The chemical problem here is how to cover a stretch of β-sheet and its neighbouring loops where methionines, leucines and aromatic rings lie among lysines and arginines. A binder has to bury the greasy side chains while leaving charges and exposed backbone groups with either a partner or access to water.

The target is a bacterial transcription activator effector binding domain-containing protein from Mycoplasmatota: MAITLVQLEPRTLACVSDRDETLAFQKLETFLSEAGITPEHRYQNEMVMKKNGVRLALYIKYACVPSGMAKTKEIKVIDLPGGPAMSYRVSEAGYVALMDGDGRGALEEFMKENNLWWDLRQMIALAEPKDENGAVVYDILFPVKRK

We start from this 87-residue minibinder: MENIEVKISESVKGLSKKSVAKMGVFLDEEFADVEAPLKEITVSKEGDIYRFILTYDGKTTEFEISSSNLINLANMVLDPEELEELQ

All structures and binding effects described here are predictions, not measurements.

At the outset, the binder's helix 1 rests on target Met47, Met49, Leu56 and Leu58, its strand 4 pairs with the backbone of target Lys50 and Asn52, and its helix 2 spans the surface from target Met47 to Arg104 and Leu120. Each variant is made from the best design so far, which I call the parent sequence.

With N69W, the binder is predicted to grip the target worse. Asn69, in helix 2, packs against target Met47 and Val48 and hydrogen-bonds to the backbone of Val48 and Met99. Tryptophan keeps the Met99 bond but loses Val48, and binder Asn72 loses its bonds to target Asn45 and Glu46. The indole is probably too bulky for a spot where a small amide sits close to the backbone.

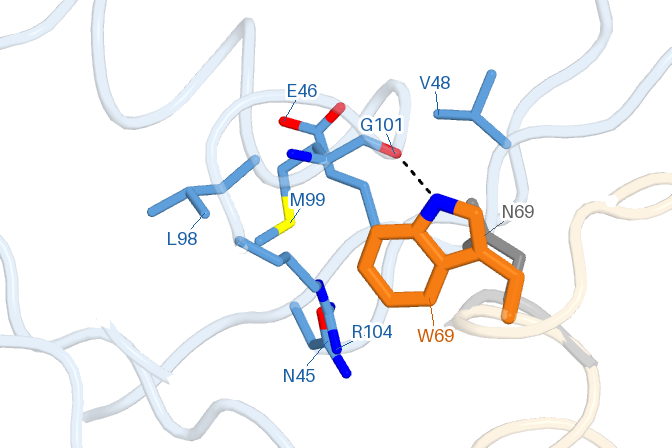
N69W is shown near target Val48 and Met99, with the old side chain gray, the new one orange and target residues blue. Here and below, any dashes link polar atoms that lie close in one sampled model; the text counts only contacts that most of the models share.

The N72V variant is computed to bind about as strongly as the parent sequence. In helix 2, valine keeps the contact with target Met47 but gives up the hydrogen bonds to Asn45 and the Glu46 backbone. Those bonds may do little more than repay the cost of taking the amide out of water. A tie, like a loss, leaves the parent sequence unchanged.

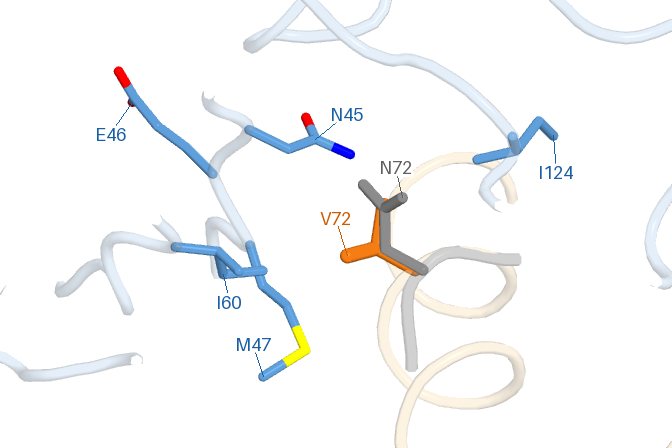
N72V is shown with target Asn45, Glu46 and Met47.

As far as predicted binding goes, D48N is neutral. Binder Asp48 forms a salt bridge from its loop to target Arg104, whereas asparagine finds no lasting partner. Binder Met76 also slips off target Met47 and Leu58. The salt bridge seems to be worth little, as is common when water competes for both charges.

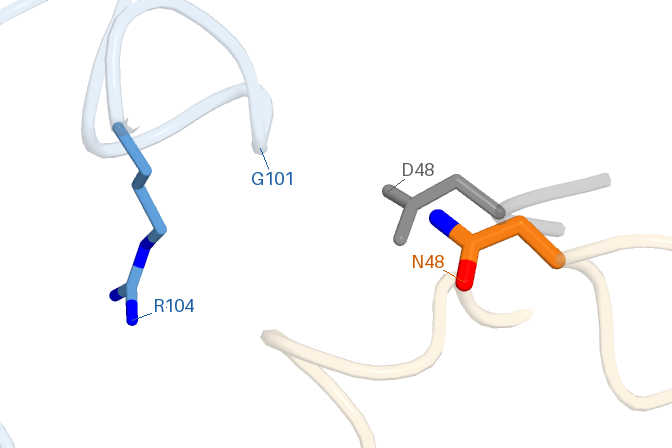
D48N is shown with target Gly101 and Arg104.

For L83I, the predicted verdict is an equivalent binder. Leu83, in helix 3, only grazes target Leu120, and isoleucine settles against it more fully. That extra contact is apparently too small to matter.

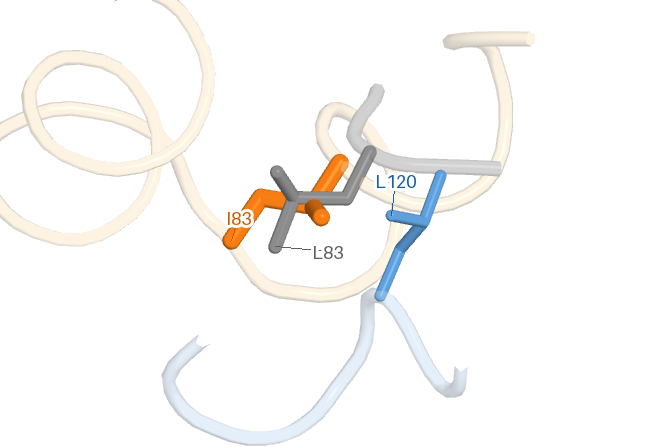
L83I is shown beside target Leu120.

With I71L, the modelled grip on the target improves. Ile71, in helix 2, reaches only target Leu120, while leucine also reaches Trp118 and Ile124. The two side chains are the same size, so the gain probably comes from shape: branching one carbon farther out seems to suit this hydrophobic patch, and leucine is also more comfortable in a helix. I71L enters the parent sequence.

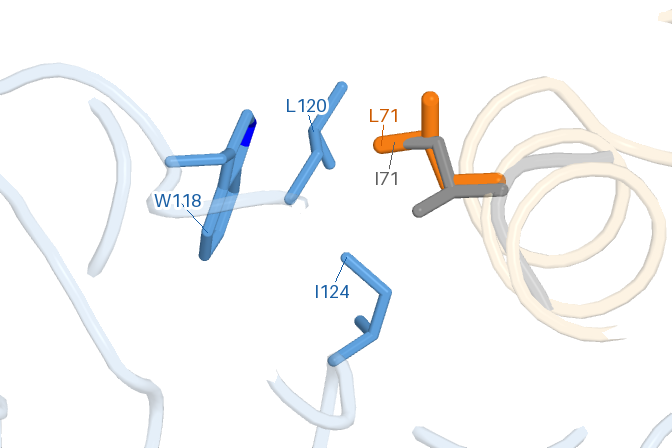
I71L is shown with target Trp118, Leu120 and Ile124.

The L71F/L83Y variant is expected to bind more weakly than the parent sequence. Binder Phe71 keeps target Leu120 but loses Trp118 and Ile124, and binder Asn69 comes off target Met47. Binder Leu83 now rests on Leu120 in the parent sequence, and tyrosine keeps that contact while adding a hydrogen bond to its backbone. I suspect the rigid ring fits poorly at 71, although the pair does not separate the edits.

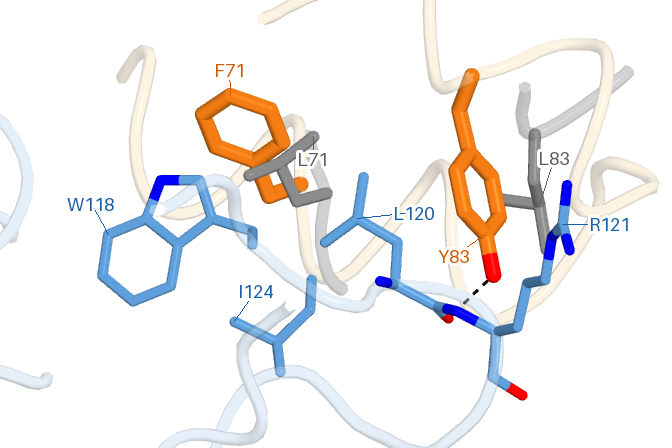
L71F/L83Y is shown with target Trp118, Leu120, Arg121 and Ile124.

For computed binding, S68G/N72K is neutral. Both edits lie in helix 2. Glycine nearly abandons the serine's contact with target Arg104, while lysine preserves the bonds to target Asn45 and Glu46 and lays its chain along Asn45, Met47 and Ile124. Binder Gln87 gains a hydrogen bond to target Lys145, but binder Leu71 loses target Trp118. Gains and losses may cancel, and neither edit is kept.

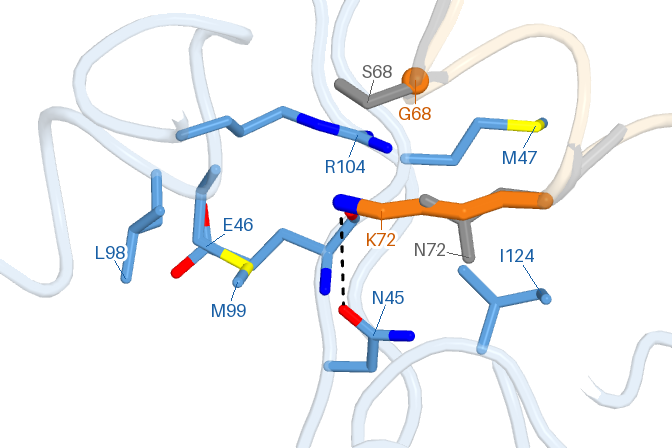
S68G/N72K is shown with target Asn45, Glu46, Met47, Arg104 and Ile124.

The prediction for M76I/L83V is an impaired binder. In helix 2, Ile76 keeps target Met47 but trades Leu58 for Ile60, and in helix 3 the shorter Val83 scarcely reaches target Leu120. Binder Leu71 loses target Trp118, and binder Asn75 loses its bond to the Leu120 backbone. These β-branched residues may unsettle the way the helices lie, though I cannot assign the loss to either alone.

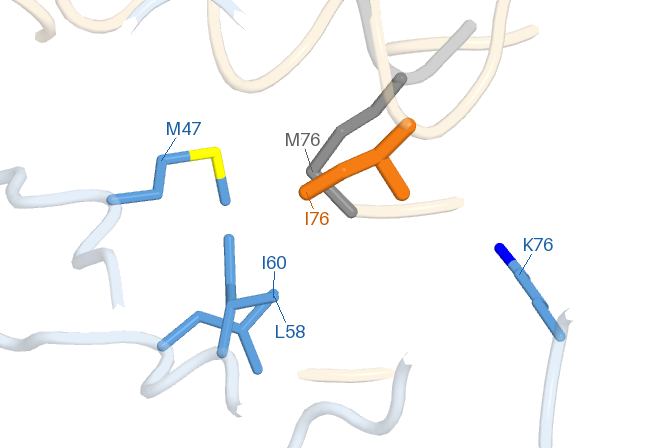
M76I is shown with target Met47, Leu58 and Ile60.

With E62L/N72Y, the binder is predicted to hold the target less well. Position 62, in strand 4, bonds to target Asn52 through its backbone, and leucine does the same. Tyr72 exchanges the bonds to target Asn45 and Glu46 for one to Arg104 and lies against Asn45, Met47 and Ala125, while binder Leu71 loses target Trp118. Since valine sheds the same bonds without penalty, the ring's bulk is a likelier cause, though E62L may contribute.

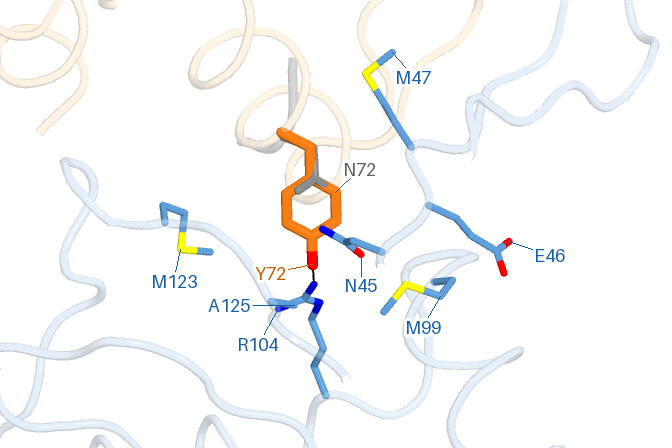
N72Y is shown with target Asn45, Met47, Arg104 and Ala125.

The F31E/D48A variant has weaker computed binding than the parent sequence. Phe31, in helix 1, nestles among target Arg19, Met47, Met49, Leu56 and Leu58. Glutamate gains a salt bridge to Arg19 but lets go of the methionines and Leu58, and its binder neighbours Glu30 and Ala32 lose their backbone hydrogen bonds to the target. Binder position 48 has no steady contact here before or after the edit, so the likely cost is replacing a ring with a charge on a greasy surface.

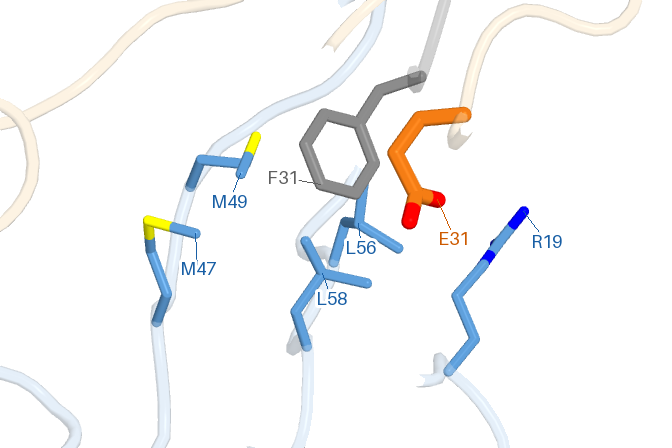
F31E is shown with target Arg19, Met47, Met49, Leu56 and Leu58.

In terms of predicted binding, S66D/S68F is beneficial. Ser66, in strand 4, only brushes target Asp100 and Gly101, whereas aspartate forms a salt bridge with Arg104. In helix 2, Ser68 touches only Arg104, while phenylalanine extends to target Trp118, Ile124 and Phe142, beside the surface that binder Leu71 covers. Charge pairing and hydrophobic burial are both plausible contributors, and both edits join the parent sequence.

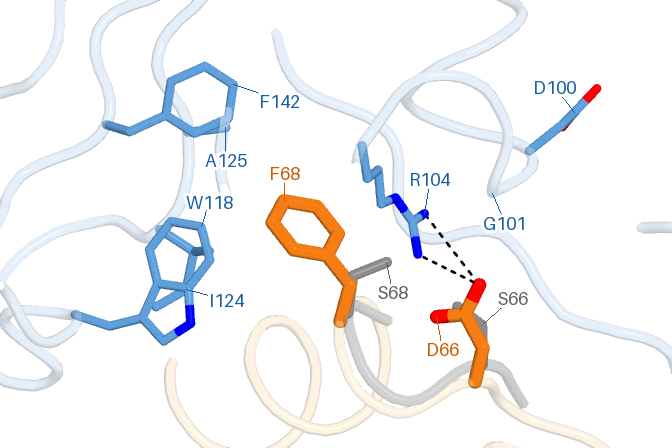
S66D/S68F is shown with target Arg104, Trp118, Ile124 and Phe142.

For L86M, the computed verdict is an equivalent binder. Leu86, in helix 3, leans on target Leu120, and methionine makes no lasting contact. Other binder residues also cover Leu120, which may make this one dispensable.

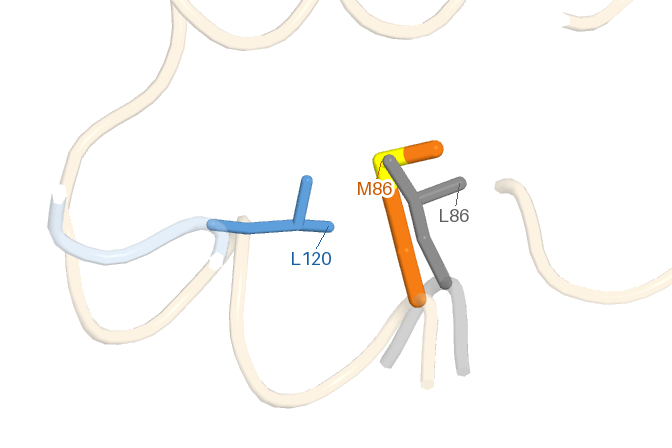
L86M is shown beside target Leu120.

With T61I, the expected grip is about the same. Either side chain lies against target Lys51 from strand 4, so the hydroxyl appears unimportant. Binder Asn69 loses its bond to the target Met99 backbone without evident cost.

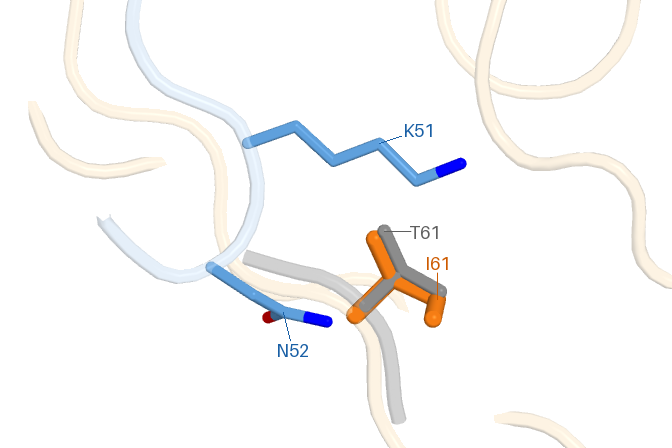
T61I is shown with target Lys51 and Asn52.

The D33Y/D66I variant is predicted to bind more weakly than the parent sequence. Asp33, in the loop after helix 1, forms salt bridges to target Arg19 and Lys51, which tyrosine merely skims. Ile66 touches target Gly101 in place of the bridge to Arg104. Along helix 2, Asn69 and Asn72 each lose a bond to the target backbone, and Asn75 leaves target Met123. Lost charge pairing is the natural explanation, but each aspartate's share is unresolved.

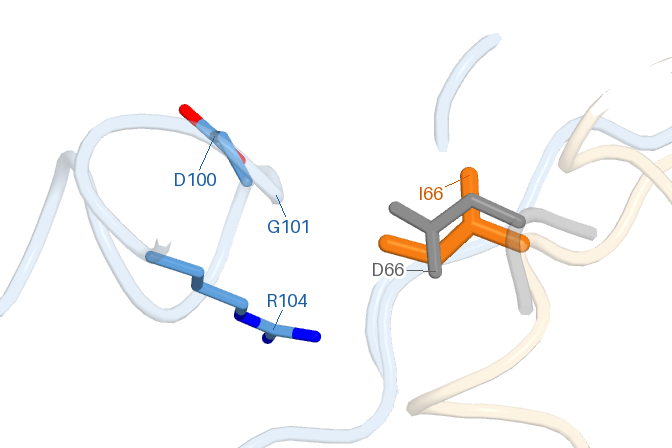
D66I is shown with target Asp100, Gly101 and Arg104.

As far as modelled binding goes, M76Q is neutral. Glutamine keeps target Leu58 but loses Met47. Nearby, binder Asn72 gains target Ile124 and binder Asn75 loses its bond to the target Gln122 backbone. Set beside the earlier isoleucine variant, this hints that a long, flexible side chain matters more at 76 than hydrophobicity, although that variant also carries L83V.

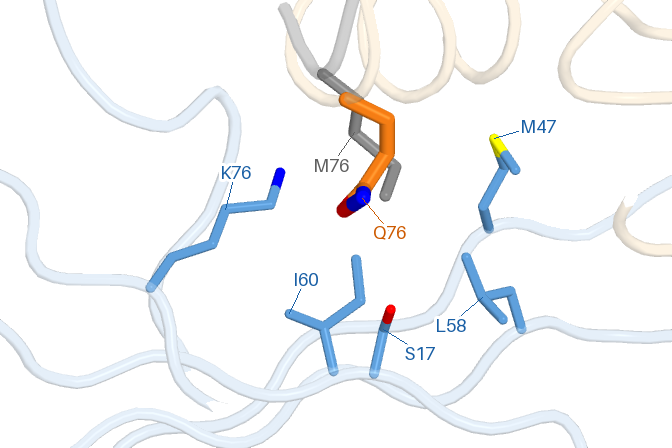
M76Q is shown with target Met47, Leu58 and Ile60.

The prediction for E62K/F63Y is an equivalent binder. In strand 4, Lys62 keeps the backbone bonds to target Asn52 despite the reversed charge, and Tyr63 lies on target Met49 and Lys51 as phenylalanine does. Binder Ala32 loses its bond to Lys51, and binder Asp33 its bridge to target Arg19, but the preserved strand pairing and packing seem sufficient.

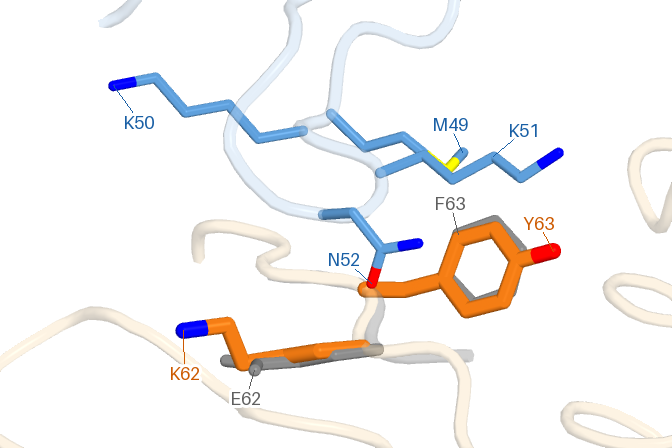
E62K/F63Y is shown with target Met49, Lys50, Lys51 and Asn52.

With F63Y alone, the predicted grip is again about the same. The ring still covers target Met49 and Lys51, and the same contacts of binder Ala32 and Asp33 disappear. This ties those losses to the tyrosine and suggests that the charge at 62 matters little.

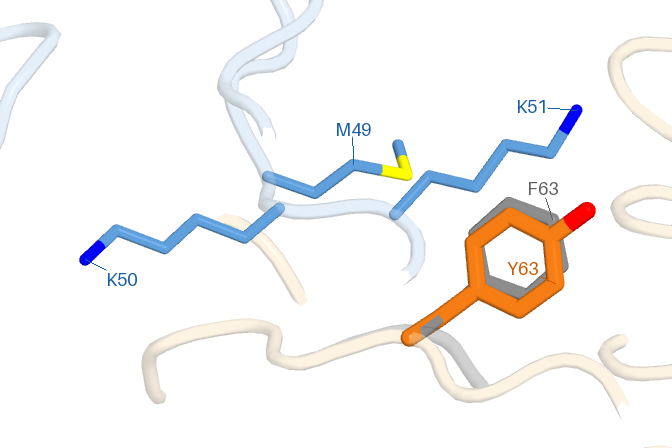
F63Y is shown with target Met49, Lys50 and Lys51.

The best design overall carries S66D/S68F/I71L. It is predicted to bind far better than the starting design, and its interface is modelled with confidence.

Its sequence is: MENIEVKISESVKGLSKKSVAKMGVFLDEEFADVEAPLKEITVSKEGDIYRFILTYDGKTTEFEIDSFNLLNLANMVLDPEELEELQ

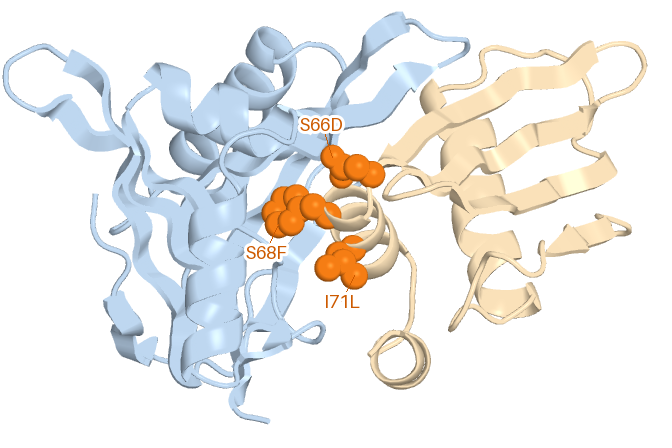
The final complex is shown with the target pale blue, the binder pale orange and the side chains changed by S66D/S68F/I71L as orange spheres.

The predictions favor a binder that covers two hydrophobic patches. One, around target Met47, Met49, Leu56 and Leu58, takes the ring of binder Phe31, supported by Phe26, Leu27, Leu73, an aromatic residue at 63 and a flexible side chain at 76. The other, around target Trp118, Leu120, Ile124 and Phe142, takes leucine at binder position 71 and phenylalanine at 68, the latter tested only alongside Asp66. Around these patches, the favored design pairs strand 4 with the backbone of target Lys50 and Asn52, keeps a small amide at 69, and offers aspartates at 33 and 66 to target Arg19, Lys51 and Arg104.

Binder positions 48, 61, 62 and 86 each accept a substitution with little predicted effect, as does 72 with valine or, alongside S68G, lysine. The predictions argue against tryptophan at 69. Less directly, because the evidence comes from paired edits, they also argue against aromatic rings at 71 or 72, a charge at 31, β-branching at 76 together with a shorter residue at 83, and removing both of the aspartates that face the target's basic side chains.